Researcher: Which surface of the target, the Sphingomonadales UPF0235 protein EOP61_35650, does this nanobody cover?
Target: MTAWSIVPDGITLAVRASPKAGRDWLTVKLTAAPSDGAANHALVRLLARSLGVAKRDVTLASGATSRLKRLHISGDPATLAAALTRITEGKA
Starting nanobody: QVQLQESGGGLVQPGGSLRLSCAASGSLLRYELMGWYRQAPGKQRELVAAITLYGKTLYADSVKGRFTISRDNAKNTVYLQMNSLKPEDTAVYYCTAILRSDSRRYWGQGTQVTVSS

Modelled complex:
């Protein structure tokens, strides 16, 4: 069980917008005002920048109104996995 | 200048096994990811398996349970143990690595794996 997994055209990622981290999701800090739209927009921008992909390649798969969100990131799975490792390298 | 040196390809009968190795240059370099892609004639290159610097493994569904990826970080070497080989595994297998310092992907020249009687 992991916070992310490979799918045919990219990866899926489980994210929690909170200070708590765990095996099944990643914790992300957001600076956007607390609202469903603003927080979701900020999350997409943050992940796109952090992973080196376009914003259009990051889509919210579930959790639009929840702190627990699932995203799909389009792209080469190995490239995305390496970027995620760099972002999360203090957690293993 | 990153160099990837592959070995271990060849011809094998269905049901057989092969072990691929790939050594990446630079004993002081860190590779965020090392892994294998394959390309059969007329098909797009596809991920086979990858392993991160911290040991997280990724497998294509078509090879899960048959292939095992591992790495030796001290040698910057990645291994692919391929068991229960099938004719559809026939392809050129390319080693790949992503260097931590520049985040760039590098490729080996490829090694042929042929599964045939």

Modeller: It covers a helix running from Pro77 through Arg86, the flanking loops, and the strand carrying Trp4 and Ile6. Numbering is sequential along each chain. All structures and binding changes here are computed predictions, not observations.

Researcher: Taking that nanobody as the template, what does changing its leucine 33 to threonine do?

Modeller: Leu33, in CDR1, rests against the target's Ala78 and Ala82. The replacement is predicted to impair binding, and the mutant has no reliable pose. Threonine is probably too short and polar to cover those alanines.

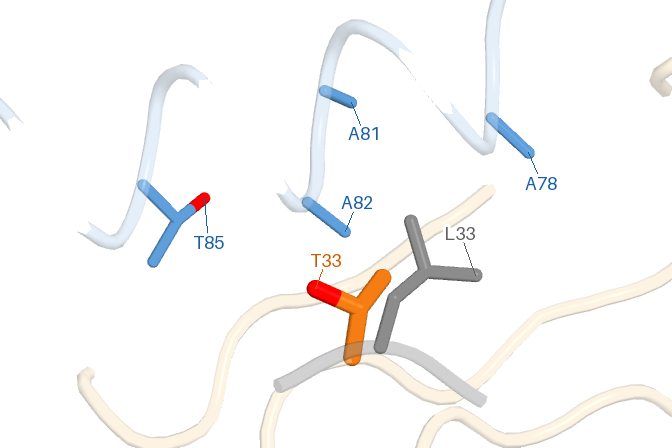
Leucine 33 to threonine near Ala78 and Ala82, with the old side chain gray, the new one orange and target residues blue. Dashes in these pictures mark polar contacts in a single prediction; the text counts only contacts that most of the models share.

Researcher: What about leucine 33 to phenylalanine with isoleucine 98 to tyrosine?

Modeller: Ile98, in CDR3, shares the target's Ala82 with Leu33. Predicted affinity decreases, again with an uncertain pose. Aromatic rings may crowd this close fit.

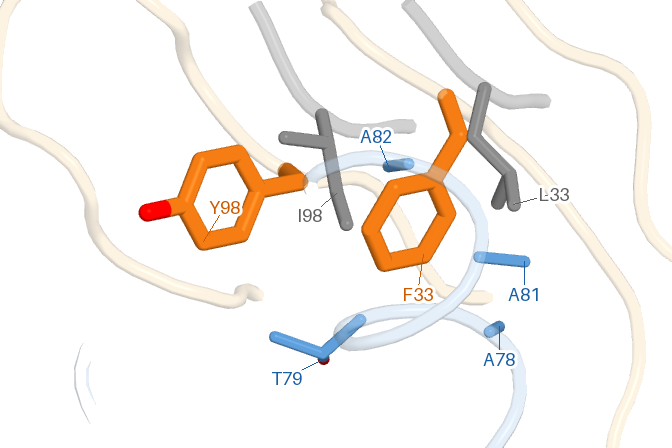
Leucine 33 to phenylalanine and isoleucine 98 to tyrosine, beside the target's Ala78 and Ala82.

Researcher: And leucine 33 to methionine with isoleucine 98 to alanine?

Modeller: The same two alanine-facing residues change. The pair is predicted to impair binding, and no dependable pose emerges. Greasiness alone may not suffice without the right shape, though either replacement could be responsible.

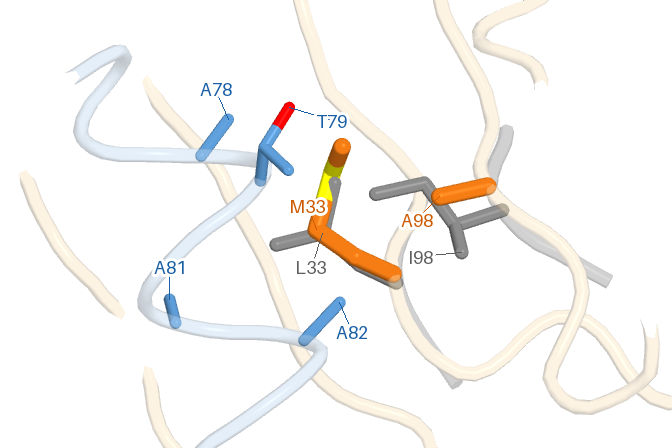
Leucine 33 to methionine and isoleucine 98 to alanine, beside the target's Ala78 and Ala82.

Researcher: How about tyrosine 31 to isoleucine with serine 103 to threonine?

Modeller: Tyr31 has no lasting target contact, while Ser103, in CDR3, hydrogen-bonds to the target's Arg86. Predicted affinity is essentially unchanged. Neither new residue holds a contact, but the binder's Leu99 backbone now bonds to Arg86, perhaps compensating.

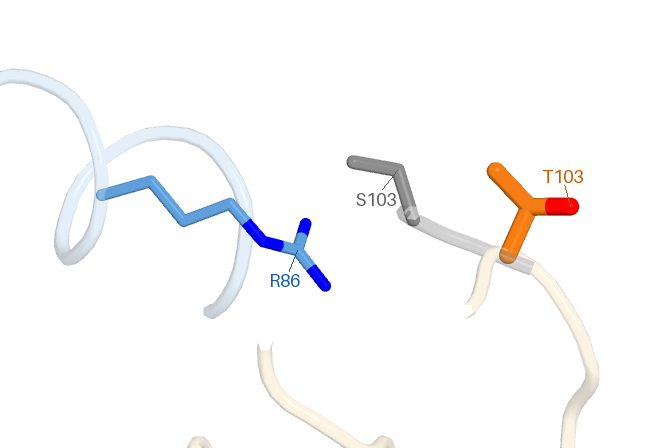
Serine 103 to threonine, with the target's Arg86.

Researcher: In CDR2, tyrosine 54 to lysine with lysine 56 to glutamine?

Modeller: Tyr54 lies against the target's Thr85 and Glu89; Lys56 bonds to Thr2 and leans on Trp4. Predicted affinity decreases, and the pose is doubtful. Losing the ring's broad contact may matter, but the effects cannot be separated.

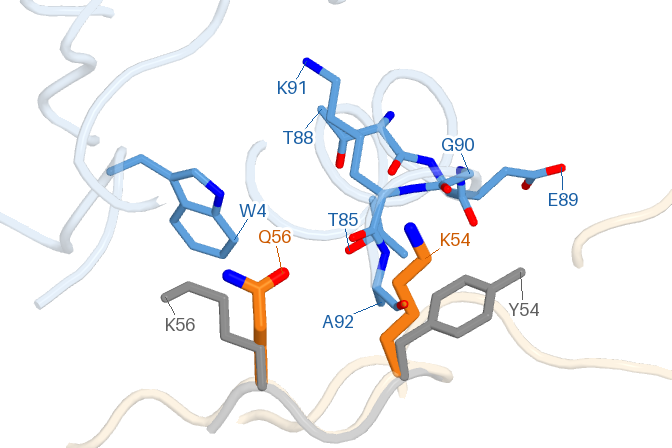
Tyrosine 54 to lysine and lysine 56 to glutamine, overlaid on the template's pose near Trp4, Thr85 and Glu89.

Researcher: And threonine 52 to serine?

Modeller: Thr52, also in CDR2, sits against the target's Thr85. Removing just its methyl group is predicted to impair binding, leaving no trustworthy pose. That methyl probably fills space against the helix.

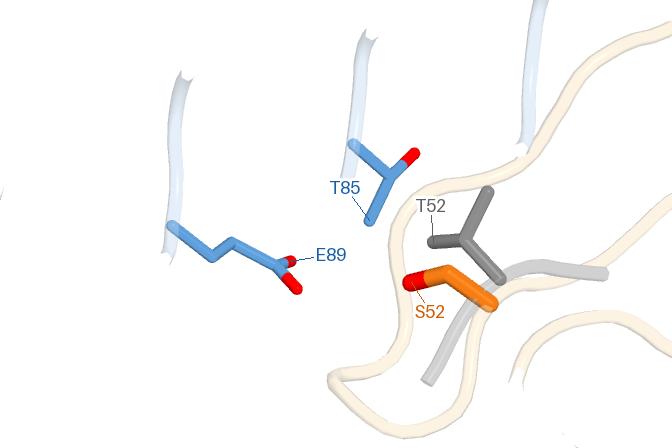
Threonine 52 to serine, near the target's Thr85 and Glu89.

Researcher: What happens with arginine 105 to glutamine?

Modeller: Arg105, in CDR3, forms a salt bridge with the target's Asp76 and a hydrogen bond to Thr79. Predicted affinity increases, so this mutant becomes the template. Gln105 only grazes Asp76, Ala78 and Thr79, while the binder's Ile98 gains contact with Ala78. The smaller residue may let the helix settle closer, and an exposed salt bridge is often worth little.

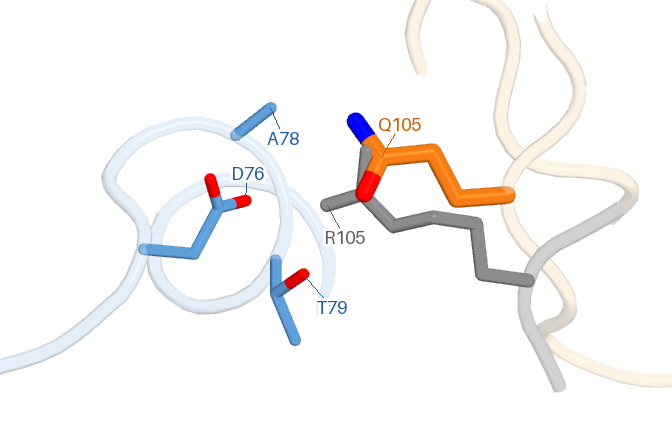
Arginine 105 to glutamine, near the target's Asp76, Ala78 and Thr79.

Researcher: What about glutamate 32 to isoleucine with leucine 58 to asparagine?

Modeller: Glu32, in CDR1, contacts the target's Ala82, Thr85 and Arg86; Leu58, in CDR2, covers Trp4 and Ile6. Together the replacements are predicted to improve binding, and both enter the template. Each keeps those neighbours, and Asn58 adds a hydrogen bond to Trp4's backbone. The binder's Leu99 and Asp102 backbones take over from Ser103 in bonding to Arg86, while Lys56 leaves Trp4. Satisfying a strand's backbone could help, as could removing charge from beside Ala82.

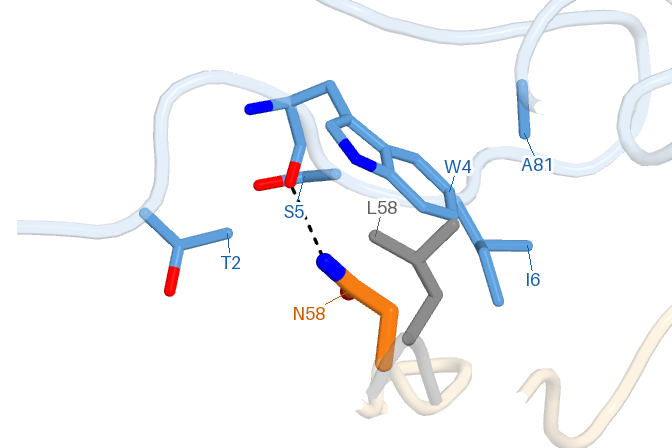
Leucine 58 to asparagine, near the target's Thr2, Trp4 and Ile6.

Researcher: And tyrosine 59 to arginine?

Modeller: Tyr59, in CDR2, only brushes the target's Ile6. Predicted affinity holds about level. Arginine is equally peripheral, which probably explains the tolerance.

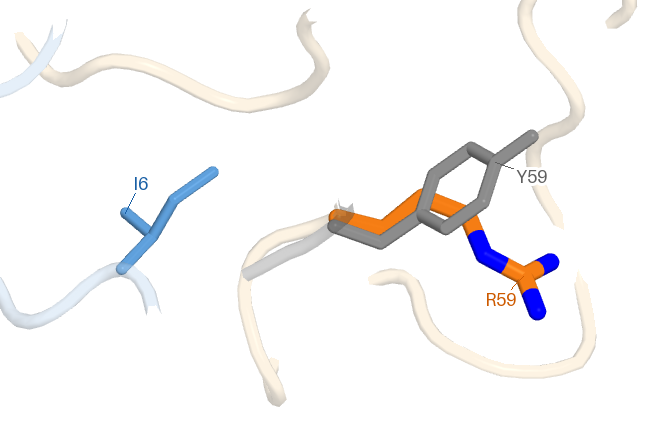
Tyrosine 59 to arginine, with the target's Ile6.

Researcher: How does tyrosine 54 to lysine fare with asparagine 58 to tyrosine?

Modeller: Tyr54 now spans the target's Thr85, Glu89 and Gly90, and Asn58 bonds to Trp4's backbone. Predicted affinity decreases sharply. Lys54 hardly reaches Glu89 despite their opposite charges, and Tyr58 meets Trp4 and Ile6 without the bond. The binder's Ile32, Ile98 and Leu99 also lose helix contacts, suggesting a wider loosening.

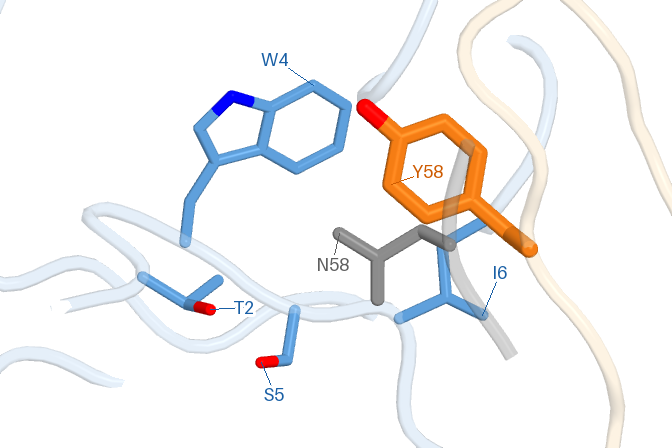
Asparagine 58 to tyrosine, near the target's Trp4 and Ile6.

Researcher: What about tyrosine 59 to asparagine with aspartate 102 to alanine?

Modeller: Tyr59 skims the target's Ile6, and Asp102, in CDR3, bonds to Arg86 through its backbone. The pair is predicted to leave binding much the same, so the template stays. Both contacts persist, presumably because one is marginal and the other needs no particular side chain.

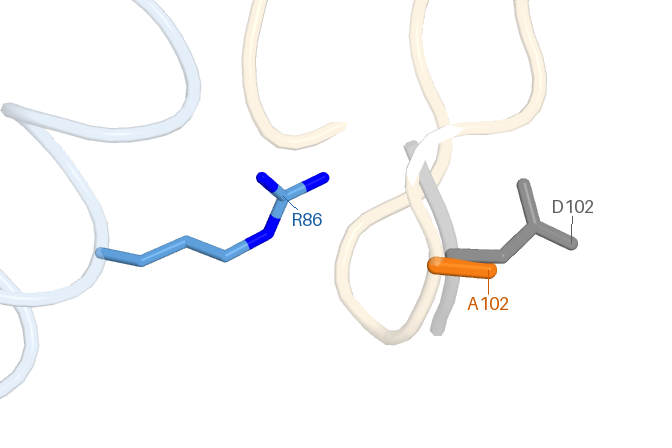
Aspartate 102 to alanine, with the target's Arg86.

Researcher: And leucine 29 to serine with serine 103 to methionine?

Modeller: Leu29, in CDR1, has no stable target contact, and Ser103 now just grazes Arg86. This mutant is predicted to improve binding and becomes the template. Ser29 stays free, while Met103 lies against the target's Ala82 and Arg86. The binder's Lys56 gains bonds to the Gly90 and Lys91 backbones, though Ile32, Leu99 and Arg100 lose contacts with Arg86. Methionine's nonpolar reach is a plausible cause, but Ser29 may contribute.

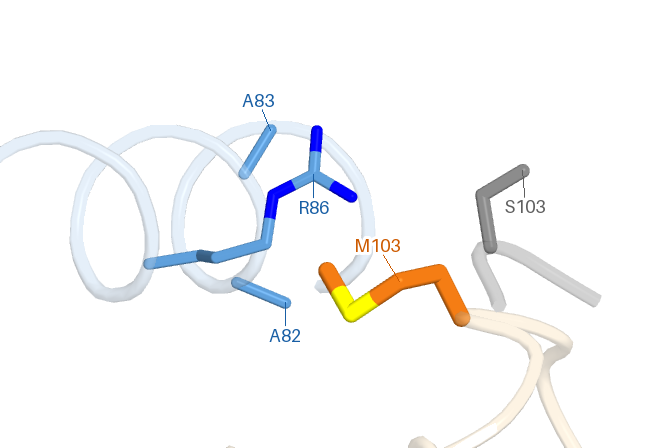
Serine 103 to methionine, near the target's Ala82, Ala83 and Arg86.

Researcher: What does alanine 50 to glycine do?

Modeller: Ala50, in CDR2, lightly touches the target's Trp4. Predicted affinity decreases. Glycine loses that touch, which seems too little to explain the result; added backbone flexibility may contribute.

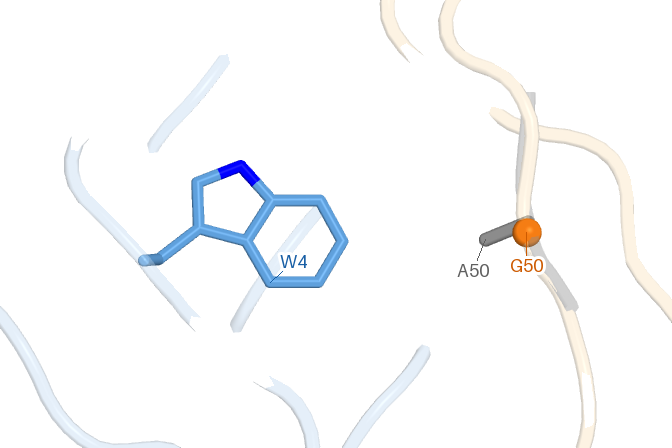
Alanine 50 to glycine, with the target's Trp4.

Researcher: And leucine 33 to tyrosine?

Modeller: Leu33 now nestles among the target's Ala78, Ala81 and Ala82. The replacement is predicted to impair binding severely, with no convincing pose. A bulky ring with a hydroxyl probably cannot fit this nonpolar patch.

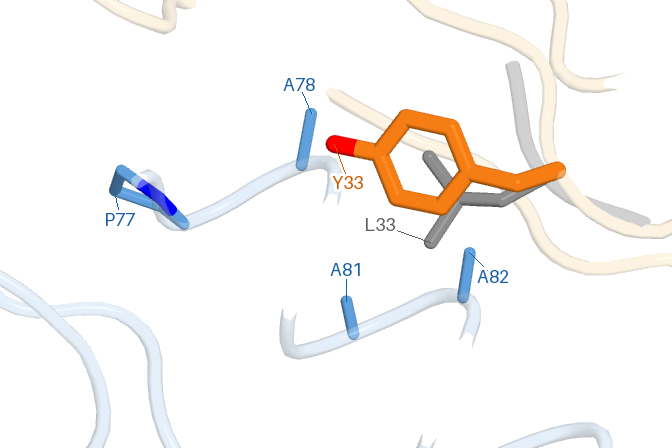
Leucine 33 to tyrosine, near the target's Ala78, Ala81 and Ala82.

Researcher: What about asparagine 58 to leucine with glutamine 105 to arginine?

Modeller: Asn58 bonds to the target's Thr2 and Trp4's backbone, and Gln105 to Thr79. Predicted affinity decreases greatly. Arg105 keeps the Thr79 bond and regains the Asp76 salt bridge, but Leu58 meets Trp4 and Ile6 without hydrogen bonding. The binder's Lys56 shifts from Thr2 and Gly90 to Trp4, and Leu47 loses Ala78. The salt bridge apparently cannot offset these losses.

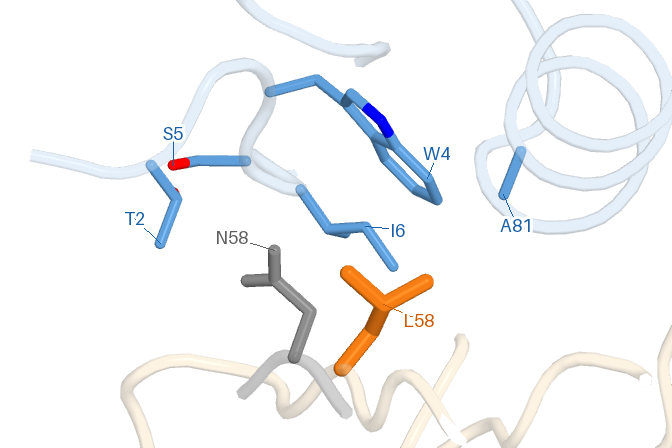
Asparagine 58 to leucine, near the target's Thr2, Trp4 and Ile6.

Researcher: And asparagine 58 to leucine with methionine 103 to threonine?

Modeller: Asn58 holds the target's Thr2 and Trp4, while Met103 covers Ala82 and Arg86. The combination is predicted to impair binding heavily. Leu58 again lacks the hydrogen bonds, Thr103 scarcely reaches Arg86, and Lys56 trades Gly90 and Lys91 for Trp4. The binder's Ile32 and Leu99 regain Arg86, seemingly to little benefit. Both leucine 58 reversions point to asparagine's importance, though neither isolates it.

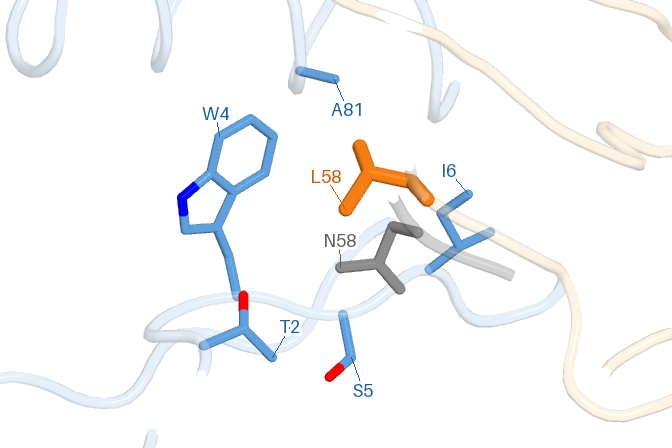
Asparagine 58 to leucine, with the target's Thr2, Trp4 and Ile6.

Researcher: How about leucine 33 to arginine with asparagine 58 to glutamine?

Modeller: Leu33 covers the target's helix alanines, and Asn58 bonds to Thr2 and Trp4. Predicted affinity decreases steeply, and the pose is unresolved. Arginine would likely bury a charge against alanines, and glutamine may overshoot asparagine's partners.

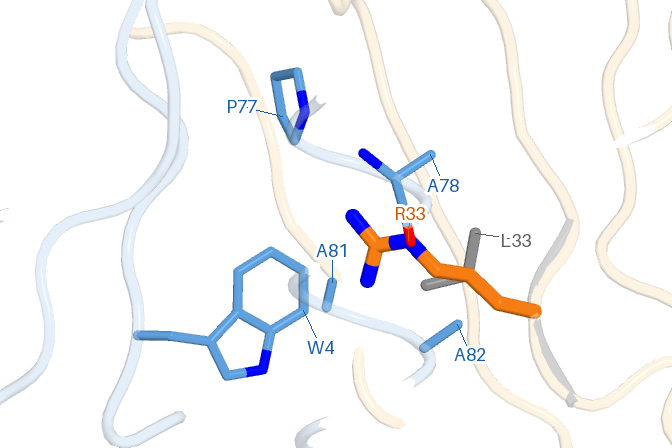
Leucine 33 to arginine, overlaid on the template's pose near Ala78, Ala81 and Ala82.

Researcher: Which design comes out best overall?

Modeller: The template carrying Ser29, Ile32, Asn58, Met103 and Gln105. Its modelled interface is confident, and its predicted affinity is far above the starting nanobody's.
Final nanobody: QVQLQESGGGLVQPGGSLRLSCAASGSLSRYILMGWYRQAPGKQRELVAAITLYGKTNYADSVKGRFTISRDNAKNTVYLQMNSLKPEDTAVYYCTAILRSDMRQYWGQGTQVTVSS

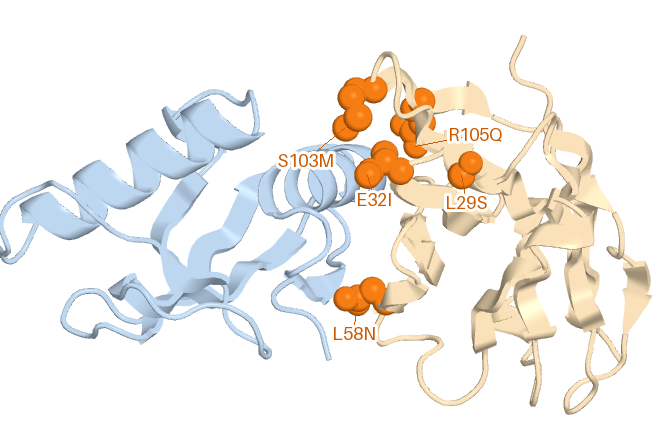
The final complex, with the target pale blue, the binder pale orange and side chains differing from the start as orange spheres.

Researcher: So what does this target want from a binder?

Modeller: The predictions favor close nonpolar cover of its Ala78, Ala81 and Ala82, centred on the binder's Leu33 and supported by Ile32, Ile98 and Met103. Thr52 and the Tyr54 ring suit the area around Thr85, while framework Tyr37 and Leu47 hold the helix's start. At the edges, they favor hydrogen bonding: Asn58 to Thr2 and Trp4's backbone, Lys56 to the Gly90 and Lys91 backbones, and neutral Gln105 to Thr79. Support for positions 32, 54, 56, 58, 98 and 103 comes only from paired replacements, while 59 and 102 appear tolerant.

They argue against polar, charged or aromatic residues at 33, trimming Ala50 or Thr52, giving up Asn58's hydrogen bonds, and choosing arginine at 105 just for its salt bridge.